Tuning an antibody Fv against UPF0235 protein J0J09_11950

The target was UPF0235 protein J0J09_11950 from Alphaproteobacteria, possibly a single domain of it: MKPAFELRPGGVRLHIRATPNAGLDRIDGFETRDDGAAVLRVRVSAVPDKGKANAALIALLARTLGVPKSAITLVAGETARFKTLEIAGDPATLADALAHLG

The starting binder was an antibody Fv with these heavy and light variable domains: VH: QVQLVQSGAEVKKPGASVKVSCKASGYTFTSHFMQWVRQAPGQGLEWMGEIIPNNGDTEYTENFKDRVTMTRDTSTSTVYMELSSLRSEDTAVYYCARFEVLGYQIIGMDVWGQGTLVTVSS VL: DIQMTQSPSSLSASVGDRVTITCGASENVLNWFNWYQQKPGKAPKLLIYGASNLLDGVPSRFSGSGSGTDFTLTISSLQPEDFATYYCQNTLDDPFTFGQGTKVEIK

Binder residues carry the prefix H: or L: and are numbered sequentially along each chain, while target residues have no prefix. All structures and binding effects here were predicted from computer models, and none was measured.

The site comprised a helical face including Lys52, Ala56, Ala59, Leu60 and Arg63, the loop that follows it, and a loop and strand running from Ala22 to Ile27. In the starting design, the first lead, the light chain covered Leu24, Asp25 and the Lys52 end of the helix. The heavy chain gathered around Arg63 and reached Ile27 with its CDR-H3 loop.

The first mutant changed H:phenylalanine 99 to isoleucine, and the predicted outcome was a large loss of affinity. H:Phe99, in CDR-H3, had packed against Arg63, whereas the mutant could not be placed on the target with confidence. An aromatic face can lie along an arginine side chain, something a branched aliphatic group probably imitates poorly.

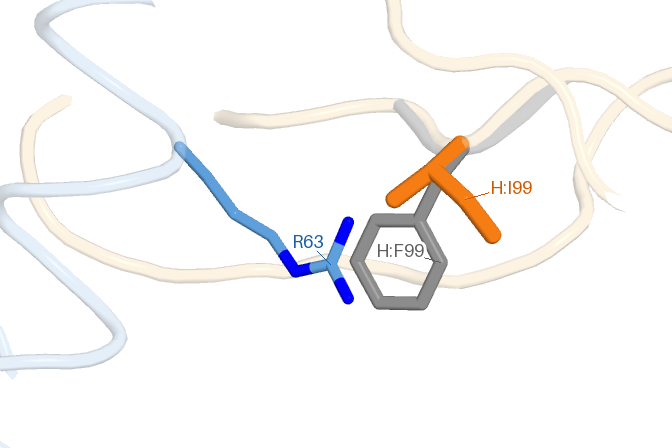
H:phenylalanine 99 to isoleucine, overlaid on the earlier design's pose beside Arg63, with the old side chain gray, the new one orange and target residues blue. These views use one predicted model apiece and draw its polar contacts as dashes; some don't hold up in repeat predictions, and the text doesn't count them.

The next mutant combined H:phenylalanine 99 to tryptophan with L:tryptophan 32 to tyrosine. The computed consequence was greatly weakened binding. L:Trp32, in CDR-L1, had hydrogen bonded to Asp25 and packed against it and against Ala56, Ala59 and Leu60. Both positions stayed aromatic, yet no reliable pose emerged. Ring size and shape may therefore have mattered, although neither mutation could be blamed individually.

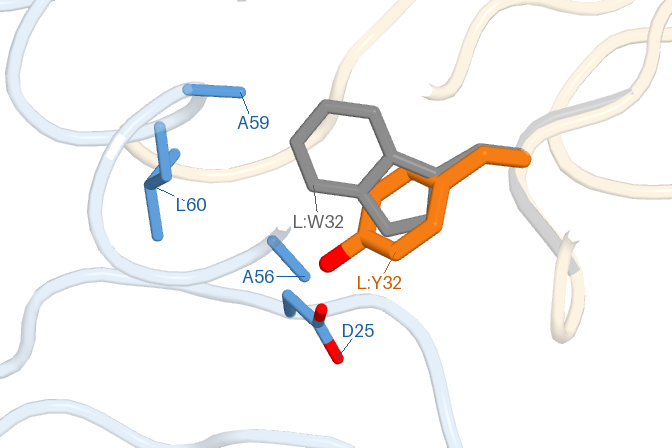
L:tryptophan 32 to tyrosine, overlaid on the earlier design's pose with Asp25, Ala56, Ala59 and Leu60.

Changing L:tryptophan 32 to isoleucine on its own was computed to be strongly negative for binding. Again the models gave no dependable complex. Tryptophan offers a broad nonpolar surface, suited to the small alanines of the helix, together with a ring NH that can bond to a carboxylate. Isoleucine has neither, which probably explains the loss.

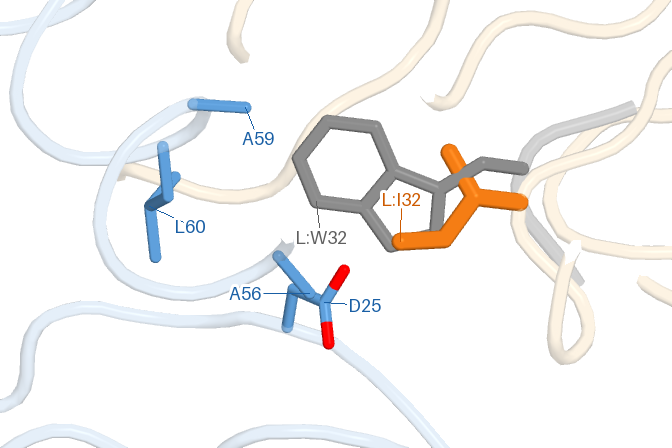
L:tryptophan 32 to isoleucine, shown with Asp25, Ala56, Ala59 and Leu60.

With L:phenylalanine 96 to leucine, the binder was predicted to bind more strongly than the current lead. The phenylalanine, in CDR-L3, had packed on Arg63, while leucine only grazed it. Reduced contact does not itself explain a gain, but the smaller side chain may have eased crowding around the arginine. This mutant became the current lead.

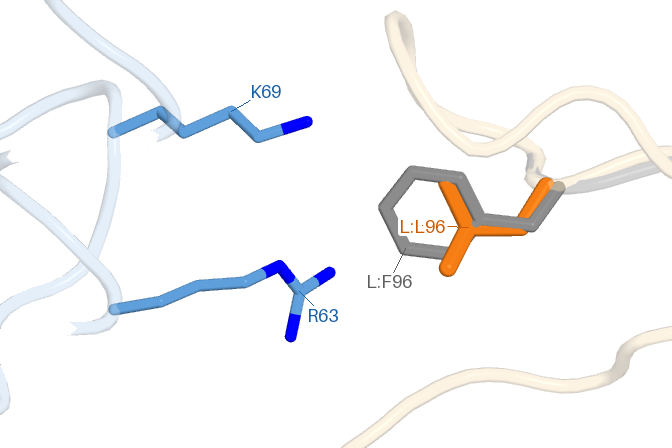
L:phenylalanine 96 to leucine, shown with Arg63 and Lys69.

Grafting H:phenylalanine 33 to tryptophan onto that lead loosened its modelled grip on the target. The CDR-H1 phenylalanine had rested on Arg63 and Gly66, and tryptophan kept those contacts while adding Ala62 and Val67. Touching more of the target was thus no guarantee of a better fit, and the larger ring may have sat awkwardly at the end of the helix. The mutation was dropped.

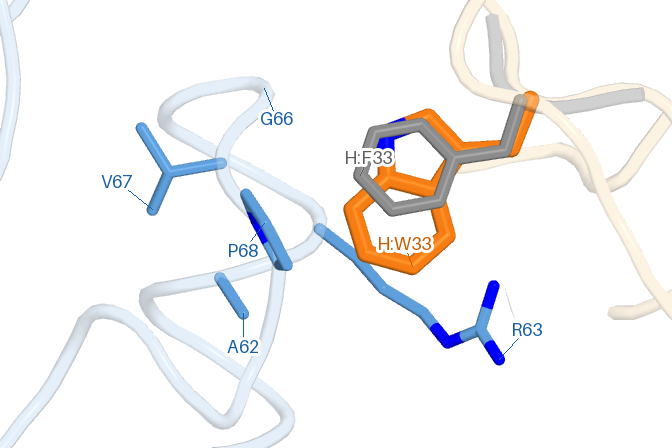
H:phenylalanine 33 to tryptophan, shown with Ala62, Arg63, Gly66, Val67 and Pro68.

For L:glycine 50 to asparagine, the predicted outcome was a loss of affinity. The CDR-L2 glycine had lain just within reach of Leu24. Asparagine made no consistent target contact, and the neighboring framework residue L:Tyr49 lost its packing on Leu24. A polar side chain here plausibly disturbed the nonpolar seat for that leucine, and glycine was kept.

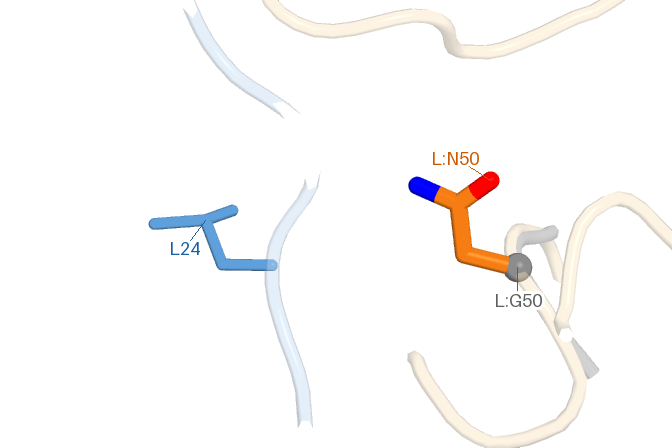
L:glycine 50 to asparagine, shown with Leu24.

The expected consequence of H:tyrosine 104 to arginine was essentially preserved binding. In the current lead, this CDR-H3 tyrosine packed on Ile27, Thr64 and Leu101, hydrogen bonded to the backbone of His100, and formed a main-chain to main-chain hydrogen bond with Ile27. Arginine gave up Thr64, retained the rest and added bonds to the backbones of Asp28 and Leu101. That such different side chains performed alike suggested that the shared main-chain bond mattered more than either. The lead was unchanged.

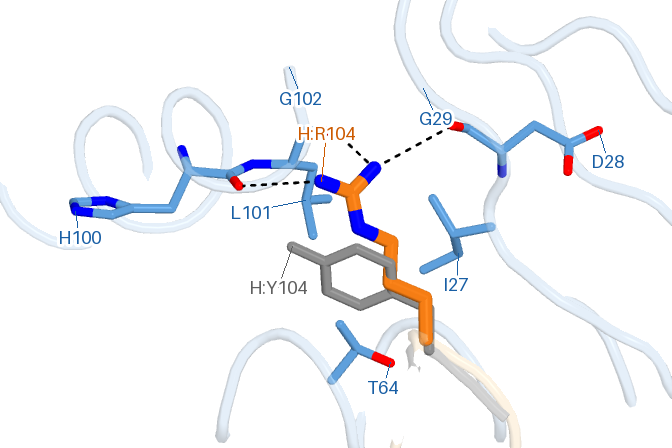
H:tyrosine 104 to arginine, shown with Ile27, Asp28, Thr64, His100 and Leu101.

Pairing H:phenylalanine 33 to leucine with H:phenylalanine 99 to tryptophan was computed to be strongly negative for binding. Both original rings had packed on Arg63, and with one shrunk and the other enlarged, no trustworthy pose was found. Tryptophan at H:99 had now appeared in two much poorer mutants, but never alone, so its share of the damage remained uncertain.

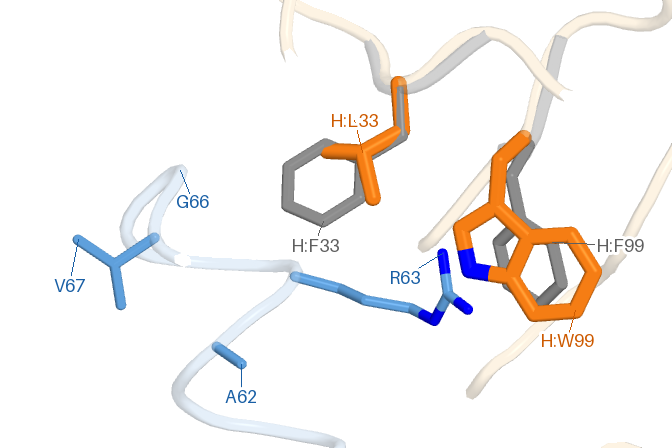
H:phenylalanine 33 to leucine and H:phenylalanine 99 to tryptophan, overlaid on the earlier design's pose with Ala62, Arg63, Gly66 and Val67.

A mutant carrying L:asparagine 31 to glycine was predicted to bind more weakly than the current lead. The CDR-L1 asparagine had hydrogen bonded to the backbone of Gly23, whereas glycine held no lasting contact. An amide is a good partner for the exposed backbone of a loop, and removing it probably cost an anchor. Asparagine stayed.

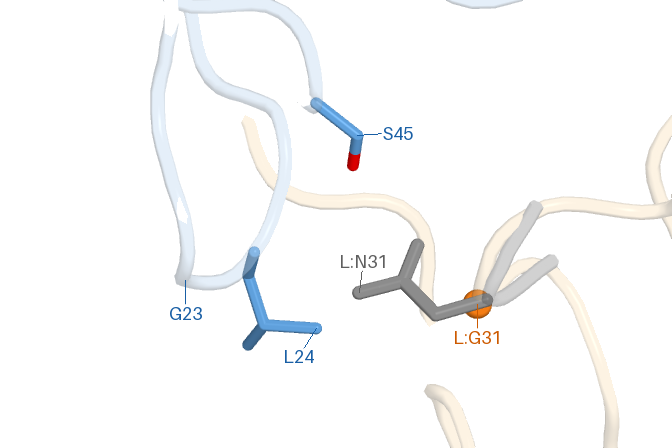
L:asparagine 31 to glycine, shown with Gly23, Leu24 and Ser45.

Introducing L:leucine 30 to phenylalanine greatly loosened the modelled grip. The leucine, also in CDR-L1, had packed against Val47 and Lys52, whose long hydrocarbon stem can serve as a nonpolar surface. The mutant had no well-defined binding pose, perhaps because a rigid ring could not fit the space that leucine filled.

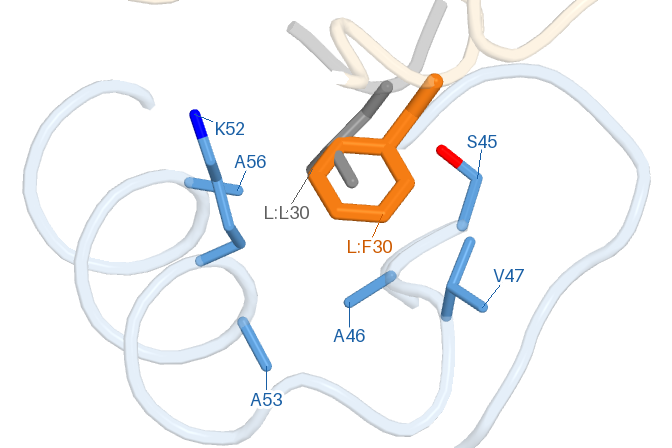
L:leucine 30 to phenylalanine, shown with Ser45, Ala46, Val47, Lys52, Ala53 and Ala56.

For H:tyrosine 104 to glycine together with H:isoleucine 106 to valine, the predicted outcome was a gain of affinity. Glycine shed all the tyrosine's side-chain contacts but kept the main-chain bond with Ile27. At H:106, isoleucine had packed on Leu60 and Arg63, while valine packed only on Leu60. A slimmer CDR-H3 may have settled more easily against the target, though the gain could not be assigned to either mutation. Both entered the current lead.

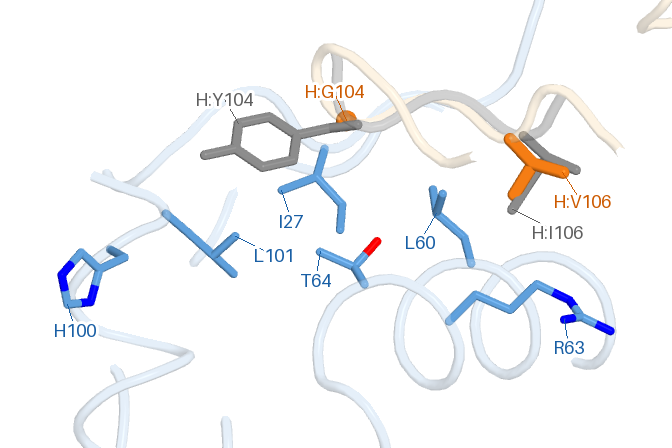
H:tyrosine 104 to glycine and H:isoleucine 106 to valine, shown with Ile27, Leu60, Arg63, Thr64, His100 and Leu101.

The computed consequence of H:valine 106 to alanine was strengthened binding. Valine's packing on Leu60 gave way to glancing contact with Leu60 and Leu24. Elsewhere, L:Asn31 began to pack on Leu24 and L:Asn53 ceased to. This single mutation showed that bulk at H:106 was dispensable in the models, and its removal may have let the binder reseat slightly. Alanine was carried forward.

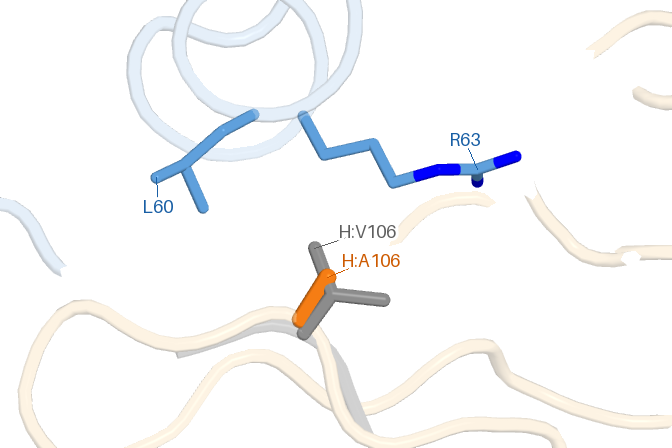
H:valine 106 to alanine, shown with Leu60 and Arg63.

Against this lead, L:leucine 30 to alanine was computed to be strongly negative for binding. Where leucine had covered Val47 and Lys52, a methyl group was presumably too short, and no reliable complex was obtained. Since phenylalanine had also fared badly, the position seemed to need a nonpolar side chain of intermediate size.

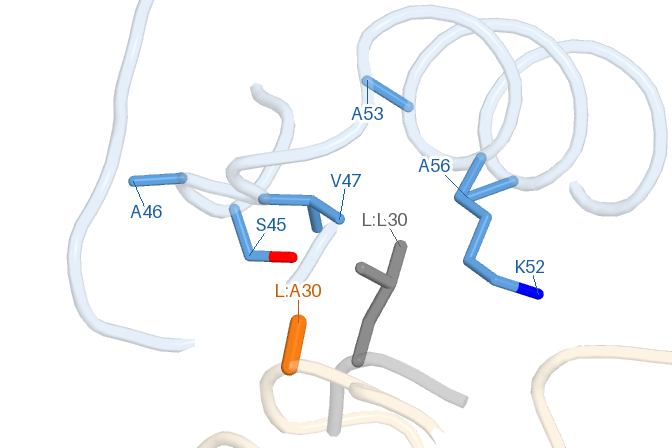
L:leucine 30 to alanine, shown with Ser45, Ala46, Val47, Lys52, Ala53 and Ala56.

With L:asparagine 28 to glutamine, the binder was expected to bind more strongly than the current lead. By this stage the CDR-L1 asparagine only brushed Asp49 and Lys52. Glutamine packed on Lys52 and hydrogen bonded to it through its own backbone, restoring contacts seen in the starting design. In addition, L:Leu30 reached Ser45, L:Asn31 bonded to the backbone of Ala22, and H:Gln105 bonded to that of Leu24. The longer side chain may have improved the seating of the whole loop. This mutant became the current lead.

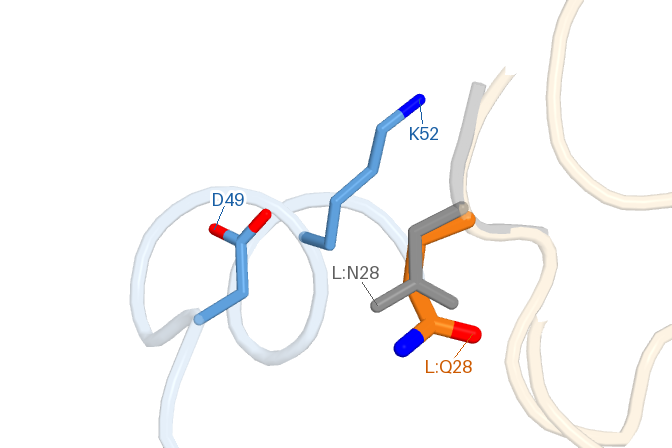
L:asparagine 28 to glutamine, shown with Asp49 and Lys52.

Grafting H:phenylalanine 99 to asparagine onto it sharply loosened the predicted grip. Asparagine scarcely reached Arg63, and the newly gained contacts of L:Leu30, L:Asn31 and H:Gln105 disappeared. L:Asn53 returned to Leu24 and the backbone of L:Thr91 bonded to Arg63, but these did not compensate. As with isoleucine, losing the flat ring appeared to unsettle the wider interface, so phenylalanine was retained.

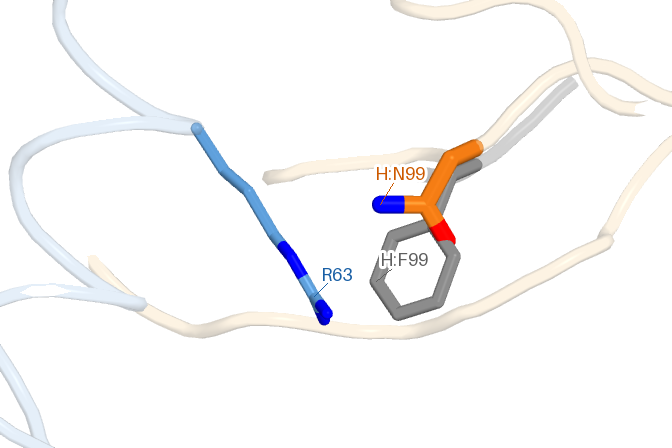
H:phenylalanine 99 to asparagine, shown with Arg63.

When L:leucine 30 to alanine was tested on the lead containing L:Gln28, the predicted outcome was again a large loss of affinity. Leucine now packed on Ser45 as well as Val47 and Lys52, and without it the pose could not be established. The neighboring glutamine evidently could not stand in for that packing.

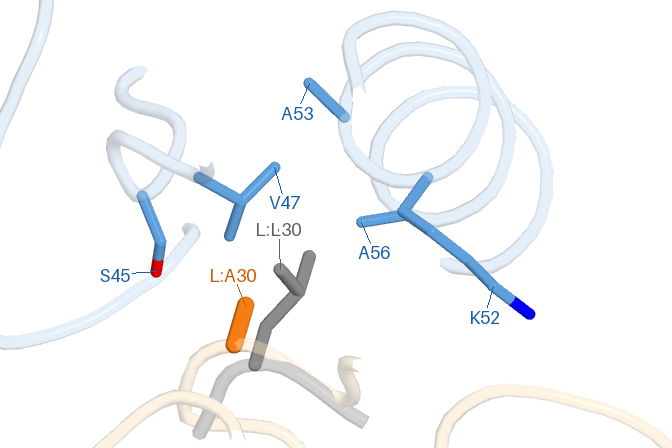
L:leucine 30 to alanine, shown with Ser45, Val47, Lys52, Ala53 and Ala56.

The best design overall carried L:Leu96, H:Gly104, H:Ala106 and L:Gln28. It had a confidently modelled interface and was predicted to bind far better than the starting design. Its sequence was: VH: QVQLVQSGAEVKKPGASVKVSCKASGYTFTSHFMQWVRQAPGQGLEWMGEIIPNNGDTEYTENFKDRVTMTRDTSTSTVYMELSSLRSEDTAVYYCARFEVLGGQAIGMDVWGQGTLVTVSS VL: DIQMTQSPSSLSASVGDRVTITCGASEQVLNWFNWYQQKPGKAPKLLIYGASNLLDGVPSRFSGSGSGTDFTLTISSLQPEDFATYYCQNTLDDPLTFGQGTKVEIK

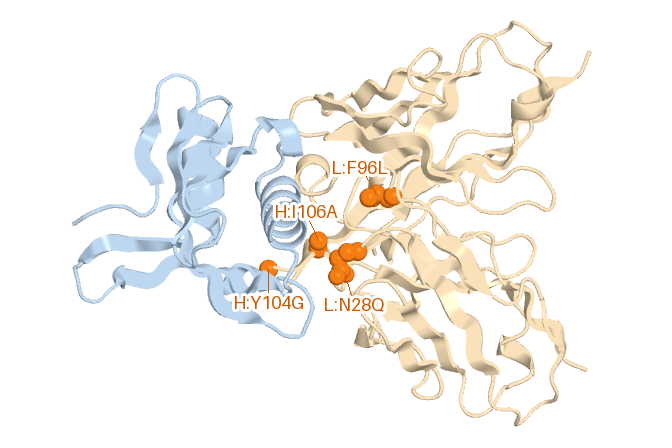
The whole final complex, with the target pale blue, the binder pale orange and the side chains that differ from the start as orange spheres.

For this target, the predictions favored an interface carried by a few closely fitted side chains. These were phenylalanines at H:99 and H:33 against Arg63, tryptophan at L:32 spanning Asp25 and the nonpolar helix face, and leucine at L:30 against Val47 and Lys52. Amides at L:28 and L:31 supported them by engaging Lys52 and the backbone of the target loop. Salt bridges from L:Glu27 and L:Asp93 to Lys52 were present in both the starting and final designs, though never tested by mutation.

Around those anchors the predictions favored less bulk: leucine at L:96, alanine at H:106 and glycine at L:50, with glycine at H:104 sufficing for the main-chain bond to Ile27. The changes to avoid were removing the ring at H:99 or L:32, enlarging H:33, resizing L:30 in either direction, stripping the amide from L:31, and adding a polar side chain at L:50.